# Binder replacements against a Clostridium Nudix hydrolase domain-containing protein

The target is a Nudix hydrolase domain-containing protein from Clostridium, or possibly one domain of it.

Target sequence: MSNIKFCSIIIKDDFNNILISKRKGKKADEHLWYIFERKIKGRETPEKCANRAIKEDLKTIVFDLNQLCDLNVNEEETLRVFTGSLKEKITCGSNITTYKWISKDDLNDYTFANGELEKINAFFDTI

Starting minibinder: QLSPDDQIALPDFLRFLKRAKEEGKLDKVDSDKGSVVPAYYRAFAEIAEKNPALRAKIEAEIN

Here is the predicted structure of the unmutated complex.
Amino acid sequence: MSNIKFCSIIIKDDFNNILISKRKGKKADEHLWYIFERKIKGRETPEKCANRAIKEDLKTIVFDLNQLCDLNVNEEETLRVFTGSLKEKITCGSNITTYKWISKDDLNDYTFANGELEKINAFFDTI
Amino acid sequence: QLSPDDQIALPDFLRFLKRAKEEGKLDKVDSDKGSVVPAYYRAFAEIAEKNPALRAKIEAEIN
């Protein structure tokens, strides 16, 4: 019985490029890249949480939301990882400083925050 | 000249155009409902009408 407390969303295009972003935060973390994530709040479903994450961070609507996998954050808490796609131009939300579409071949050019590459590898291992 | 959001989006748009050219799909960039590319194309086409330097950069990428 999983206790899903977080969601992450790998935004992809038809060529399996993914969208990565930088977050506002500490100066020491300025070089780190992330995928989109939110803690589930109130009584929202994981799917609603994923939609909220994309609306808040990219000011757009996610399409084709599918569960990719669930990851244990600890013995009690689970992170659900989704895939999704976009159909509209992106605008950075207040917590996002930039974004970039990258391919699998580009991964080594970027430094990811702890735990982010595990999510990304889960995606690329399934295609 | 370009807004901060458009400055962020432009490199990805140029990459999308280059890929479409390489695949012979430039005639479909405005109508591909399965991707984000039509939205980028429409946004930058409007800006390019008023910005000759940007228009030249886009044309260089697709020609």

All structures and outcomes here are computed predictions, untested by experiment.

## Round 1

Binder D12, in helix 1, rests against target K100 and W101 and hydrogen-bonds to the W101 backbone. What does D12→L do?

It is predicted to weaken binding greatly, and the starting design remains the baseline. The variant cannot be placed reliably on the target, perhaps because leucine's side chain cannot form that hydrogen bond.

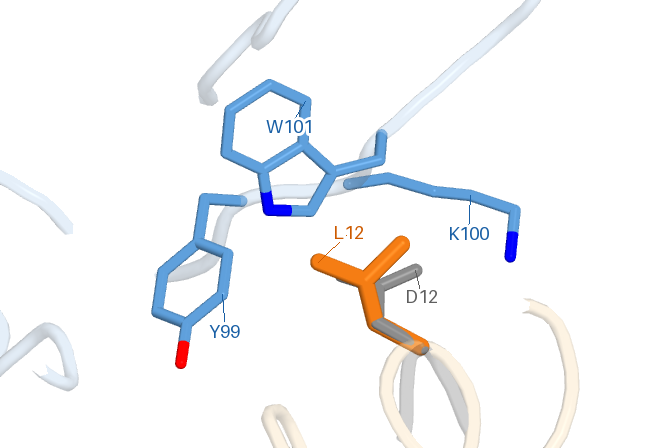
D12→L overlaid on the earlier pose near target Y99, K100 and W101, with the old side chain gray, the new one orange and target residues blue. The close-ups each come from a single predicted structure, whose polar contacts are dashed; the text follows the consensus of the predictions, so the two can differ.

## Round 2

In helix 1, binder R15 hydrogen-bonds to the target's W101 backbone and forms a salt bridge with D106, while binder R19 grazes target N17. How does R15→K/R19→E fare?

The predicted loss is large, leaving the binding position uncertain. Lysine's shorter reach or the added negative charge could be responsible.

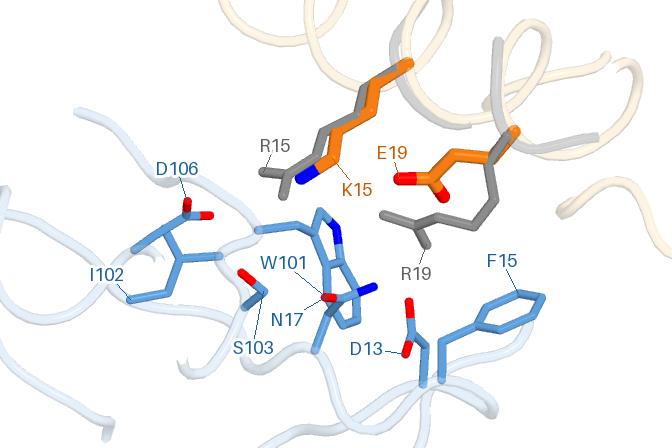
R15→K/R19→E overlaid on the earlier pose near target N17, W101, S103 and D106.

## Round 3

Binder F16, also in helix 1, lies against target W101. What follows from F16→M?

Binding is predicted to weaken. Methionine still touches target W101, and contacts appear elsewhere with target F15, L86 and S103, so the contacts do not explain the loss.

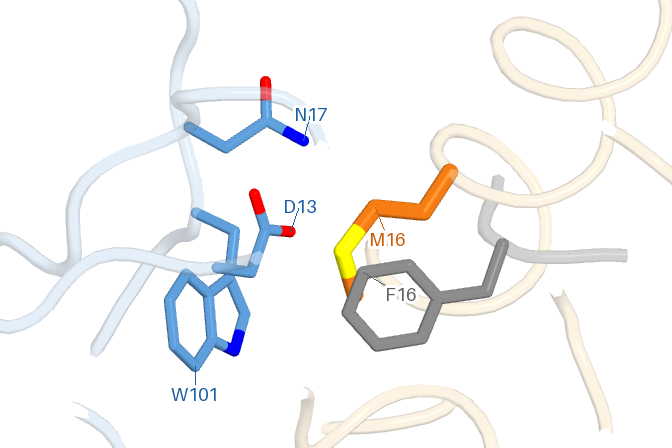
F16→M beside target D13, N17 and W101.

## Round 4

Early in helix 1, binder D6 forms a salt bridge with target K89. What happens with D6→K?

A large predicted loss follows, with no dependable bound structure. Placing two lysines together probably turns attraction into repulsion.

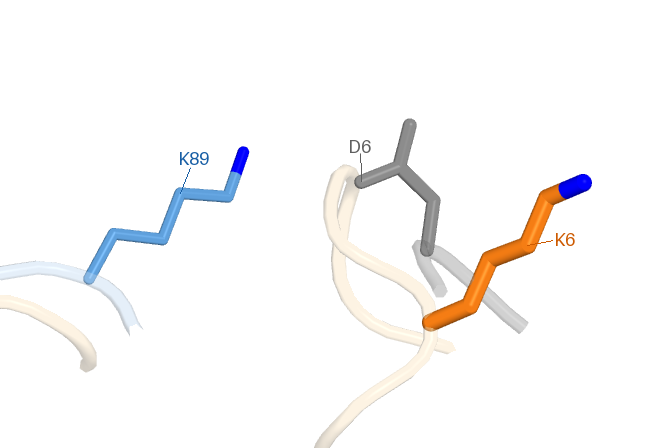
D6→K beside target K89.

## Round 5

Binder S35 sits in a loop, lightly touching target D14 and L86. Does S35→G matter?

It is predicted to strengthen binding and joins the baseline. Glycine only grazes target L86 and K87, but binder V36 now rests against L86, their backbones hydrogen-bonded, and binder K25 meets target F15. Glycine's flexibility may help the loop settle.

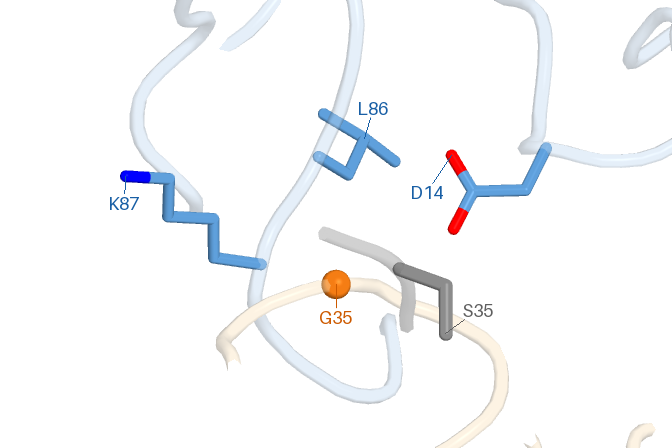
S35→G near target D14, L86 and K87.

## Round 6

Binder A43, in helix 3, touches target K89. What comes of A43→H?

This is a predicted gain, and the replacement is kept. Histidine still touches target K89, perhaps covering more of its long side chain. Binder Y40 trades a hydrogen bond with target W101 for one with the I90 backbone, and binder F16 shifts from target W101 to F15. Binder D6 loses its salt bridge, suggesting that this pairing is dispensable.

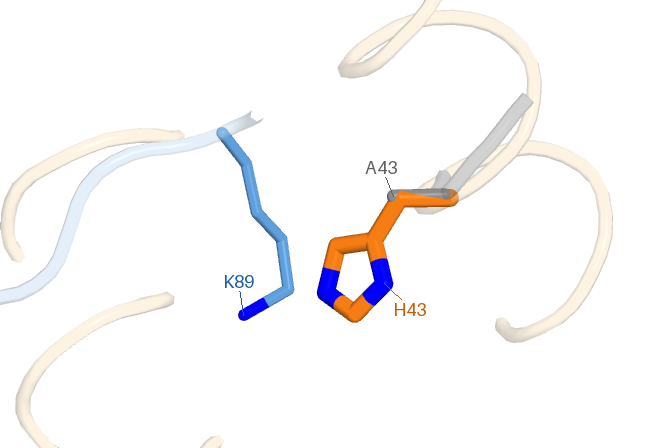
A43→H beside target K89.

## Round 7

Binder F16 now lies against target F15. What does adding a hydroxyl through F16→Y do?

It is predicted to weaken binding, so the baseline stands. Tyrosine hydrogen-bonds to target D13 and touches F15, N17 and W101. However, binder R15 and R19 lose their links to target D106 and S103, respectively, which may outweigh the new contacts in this setting.

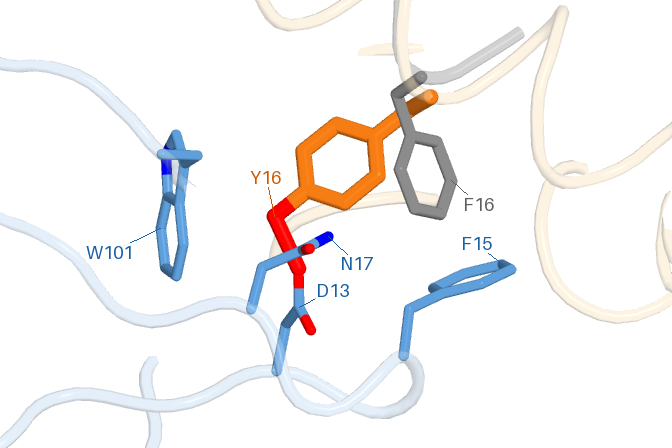
F16→Y among target D13, F15, N17 and W101.

## Round 8

Binder I8, in helix 1, touches target Y99, while binder R19 hydrogen-bonds to target S103 and forms a salt bridge with D106. How does I8→A/R19→D fare?

Predicted binding weakens sharply, and no reliable placement emerges. Alanine offers less nonpolar surface and aspartate may repel target D106, but their effects cannot be separated.

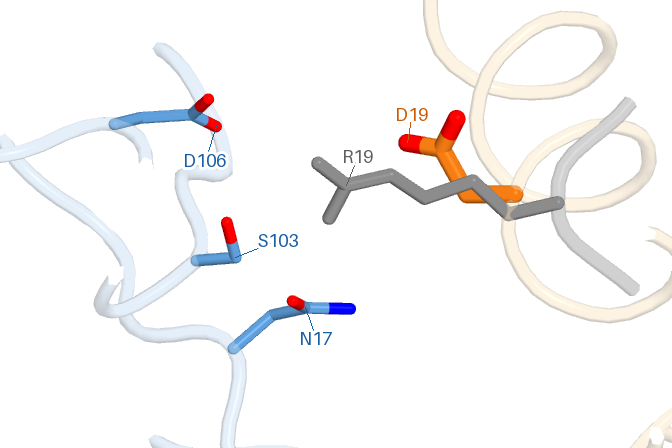
R19→D near target N17, S103 and D106.

## Round 9

Binder I8 and F16 touch target Y99 and F15, respectively. What about I8→E/F16→Y?

The pair brings a large predicted loss and an uncertain bound structure. F16→Y alone costs less in round 7, suggesting that glutamate is a poor partner for the target's Y99 ring.

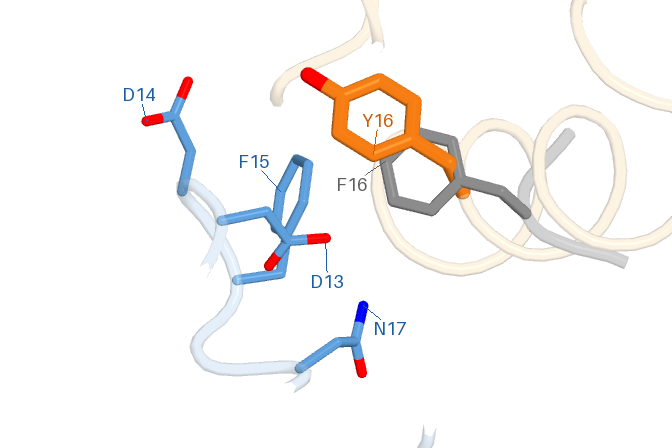
F16→Y near target D13, D14, F15 and N17.

## Round 10

Binder F16 touches target F15, and binder V37, in helix 3, touches target D13 and F15. What does F16→Y/V37→M do?

Binding is predicted to strengthen, and both replacements enter the baseline. Methionine reaches target W101, while tyrosine hydrogen-bonds to target D14 and lies against D14 and F15. Binder R19 and A20 also meet target F15, and binder D5 hydrogen-bonds to the target's C92 backbone.

Only V37→M distinguishes this variant from round 7, so the longer side chain may seat the binder in a way that suits tyrosine. Its effect without tyrosine is untested.

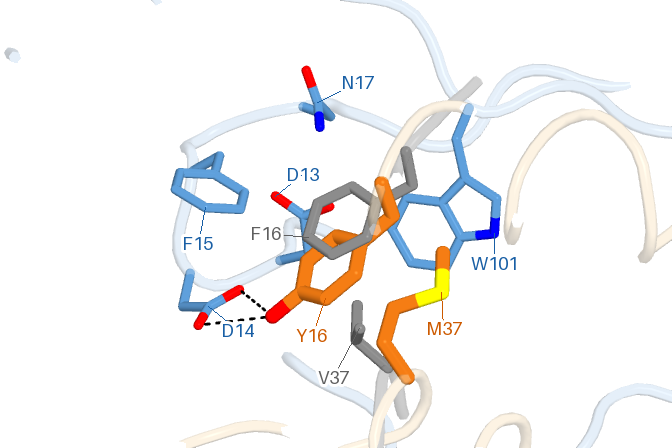
F16→Y/V37→M among target D13, D14, F15, N17 and W101.

## Round 11

Binder G35 skims target L86 and K87. What happens when G35→S restores serine?

The result is a predicted loss, and glycine stays. Serine makes only glancing contact with target D13, D14, L86 and K87. As in round 5, the loop seems to benefit from glycine's freedom.

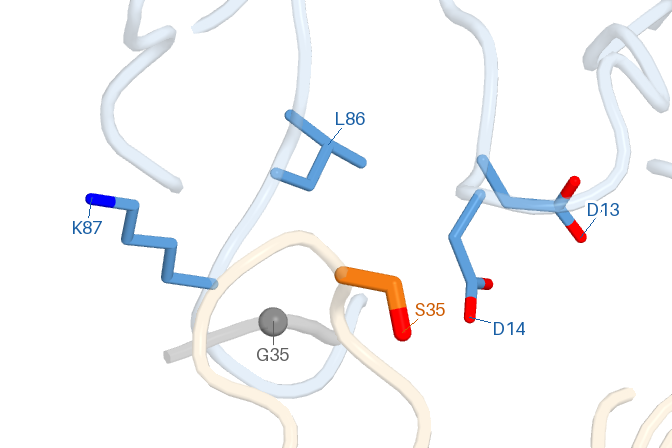
G35→S near target D13, D14, L86 and K87.

## Round 12

Binder Y16 hydrogen-bonds to target D14 and rests against D14 and F15. How does Y16→H compare?

It is predicted to weaken binding greatly. Histidine keeps only the F15 contact, and binder A20 and E23 lose touch with that target residue. The smaller ring probably cannot span target D14 and F15.

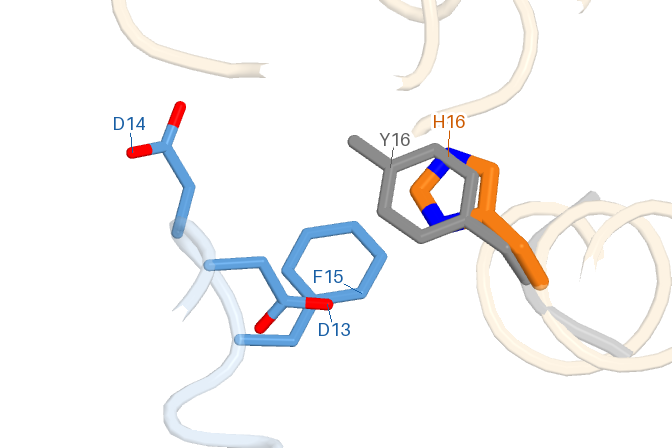
Y16→H beside target D13, D14 and F15.

## Round 13

Binder I8 touches target Y99, and binder R19 now leans on target F15. What follows from I8→L/R19→I?

Predicted binding is essentially unchanged, and the baseline is retained. Leucine touches target T98 and Y99, and isoleucine keeps the contact with target F15. Nonpolar bulk appears sufficient at both positions in this design.

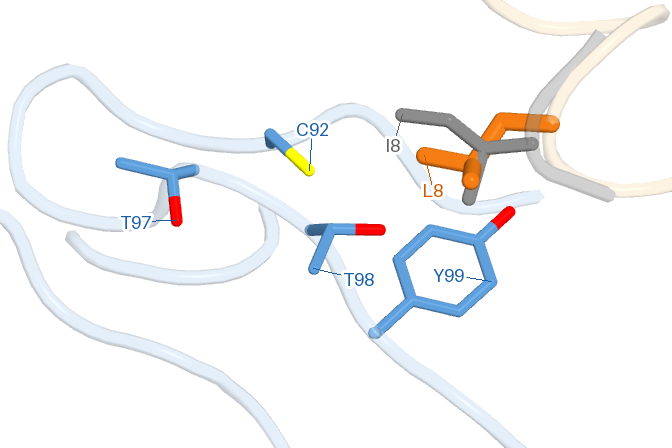
I8→L near target C92, T97, T98 and Y99.

## Round 14

Binder G35 has only faint contact with target L86 and K87. What does a longer side chain, G35→Q, bring?

It brings a predicted loss, although glutamine touches target D14 and hydrogen-bonds to its backbone. The added bond may not compensate for giving up glycine's flexibility.

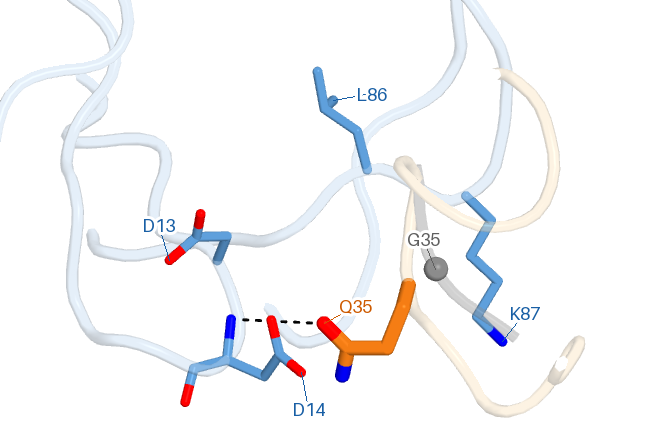
G35→Q near target D13, D14, L86 and K87.

## Round 15

Binder Y40, in helix 3, lies against target K89 and hydrogen-bonds to target Y99 and the I90 backbone. How does Y40→Q fare?

Binding is predicted to weaken sharply. Glutamine scarcely reaches the target, and binder V36 loses its hold on target L86 and W101, although binder D6 regains its salt bridge. Tyrosine's long, rigid side chain likely helps anchor this helix.

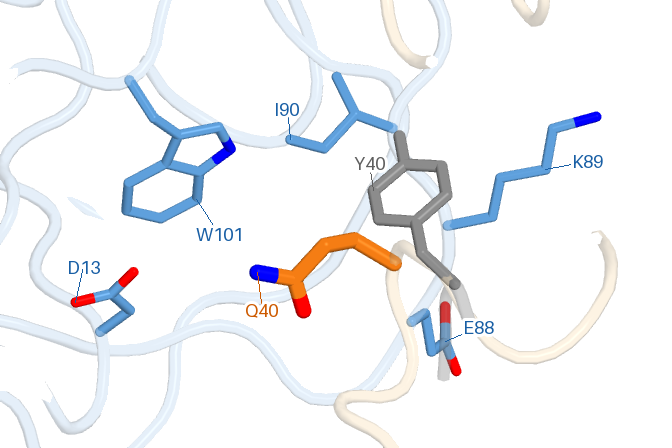
Y40→Q near target D13, E88, K89, I90 and W101, with the old binder overlaid on the new pose.

## Round 16

Binder D12 touches target K100 and W101, forming a salt bridge with the former and a hydrogen bond with the latter's backbone. Does D12→E make a difference?

Yes, there is a predicted loss, and aspartate stays. Glutamate keeps these interactions and also touches target Y99, so the contacts offer no clear explanation.

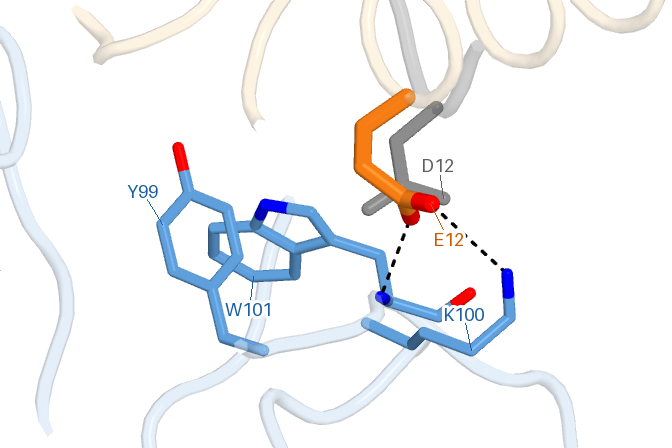
D12→E beside target Y99, K100 and W101.

## What the predictions favor

The best design carries F16→Y/S35→G/V37→M/A43→H, a large predicted gain over the start, and its interface is modelled with confidence.

Final sequence: QLSPDDQIALPDFLRYLKRAKEEGKLDKVDSDKGGVMPAYYRHFAEIAEKNPALRAKIEAEIN

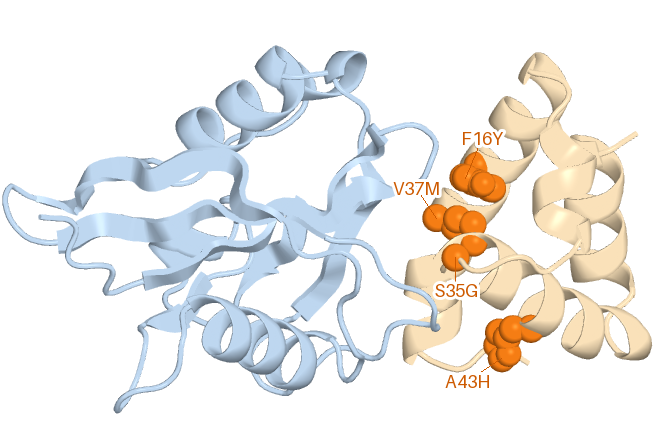
The final complex, with the target pale blue, the binder pale orange and side chains that differ from the start as orange spheres.

In binder helix 1, the predictions favor aspartate at position 12 against target K100 and W101, and a branched nonpolar residue at 8 against target Y99. Tyrosine at 16 suits target D14 and F15 when paired with methionine at 37. Binder R19, A20 and E23, with K25 from helix 2, surround target F15, and isoleucine appears acceptable at 19. Binder R15 pairs with target D106, though it is never replaced alone.

In the binder's loop and helix 3, they favor glycine at 35, beside the backbone bond from V36 to target L86. Methionine at 37 meets target W101, tyrosine at 40 links target K89, I90 and Y99, and histidine at 43 rests on target K89.

They disfavor lysine at binder position 6, leucine or glutamate at 12, methionine or histidine at 16, serine or glutamine at 35, and glutamine at 40. Acidic residues at 8 or 19 also look unfavorable, although that evidence comes only from paired replacements.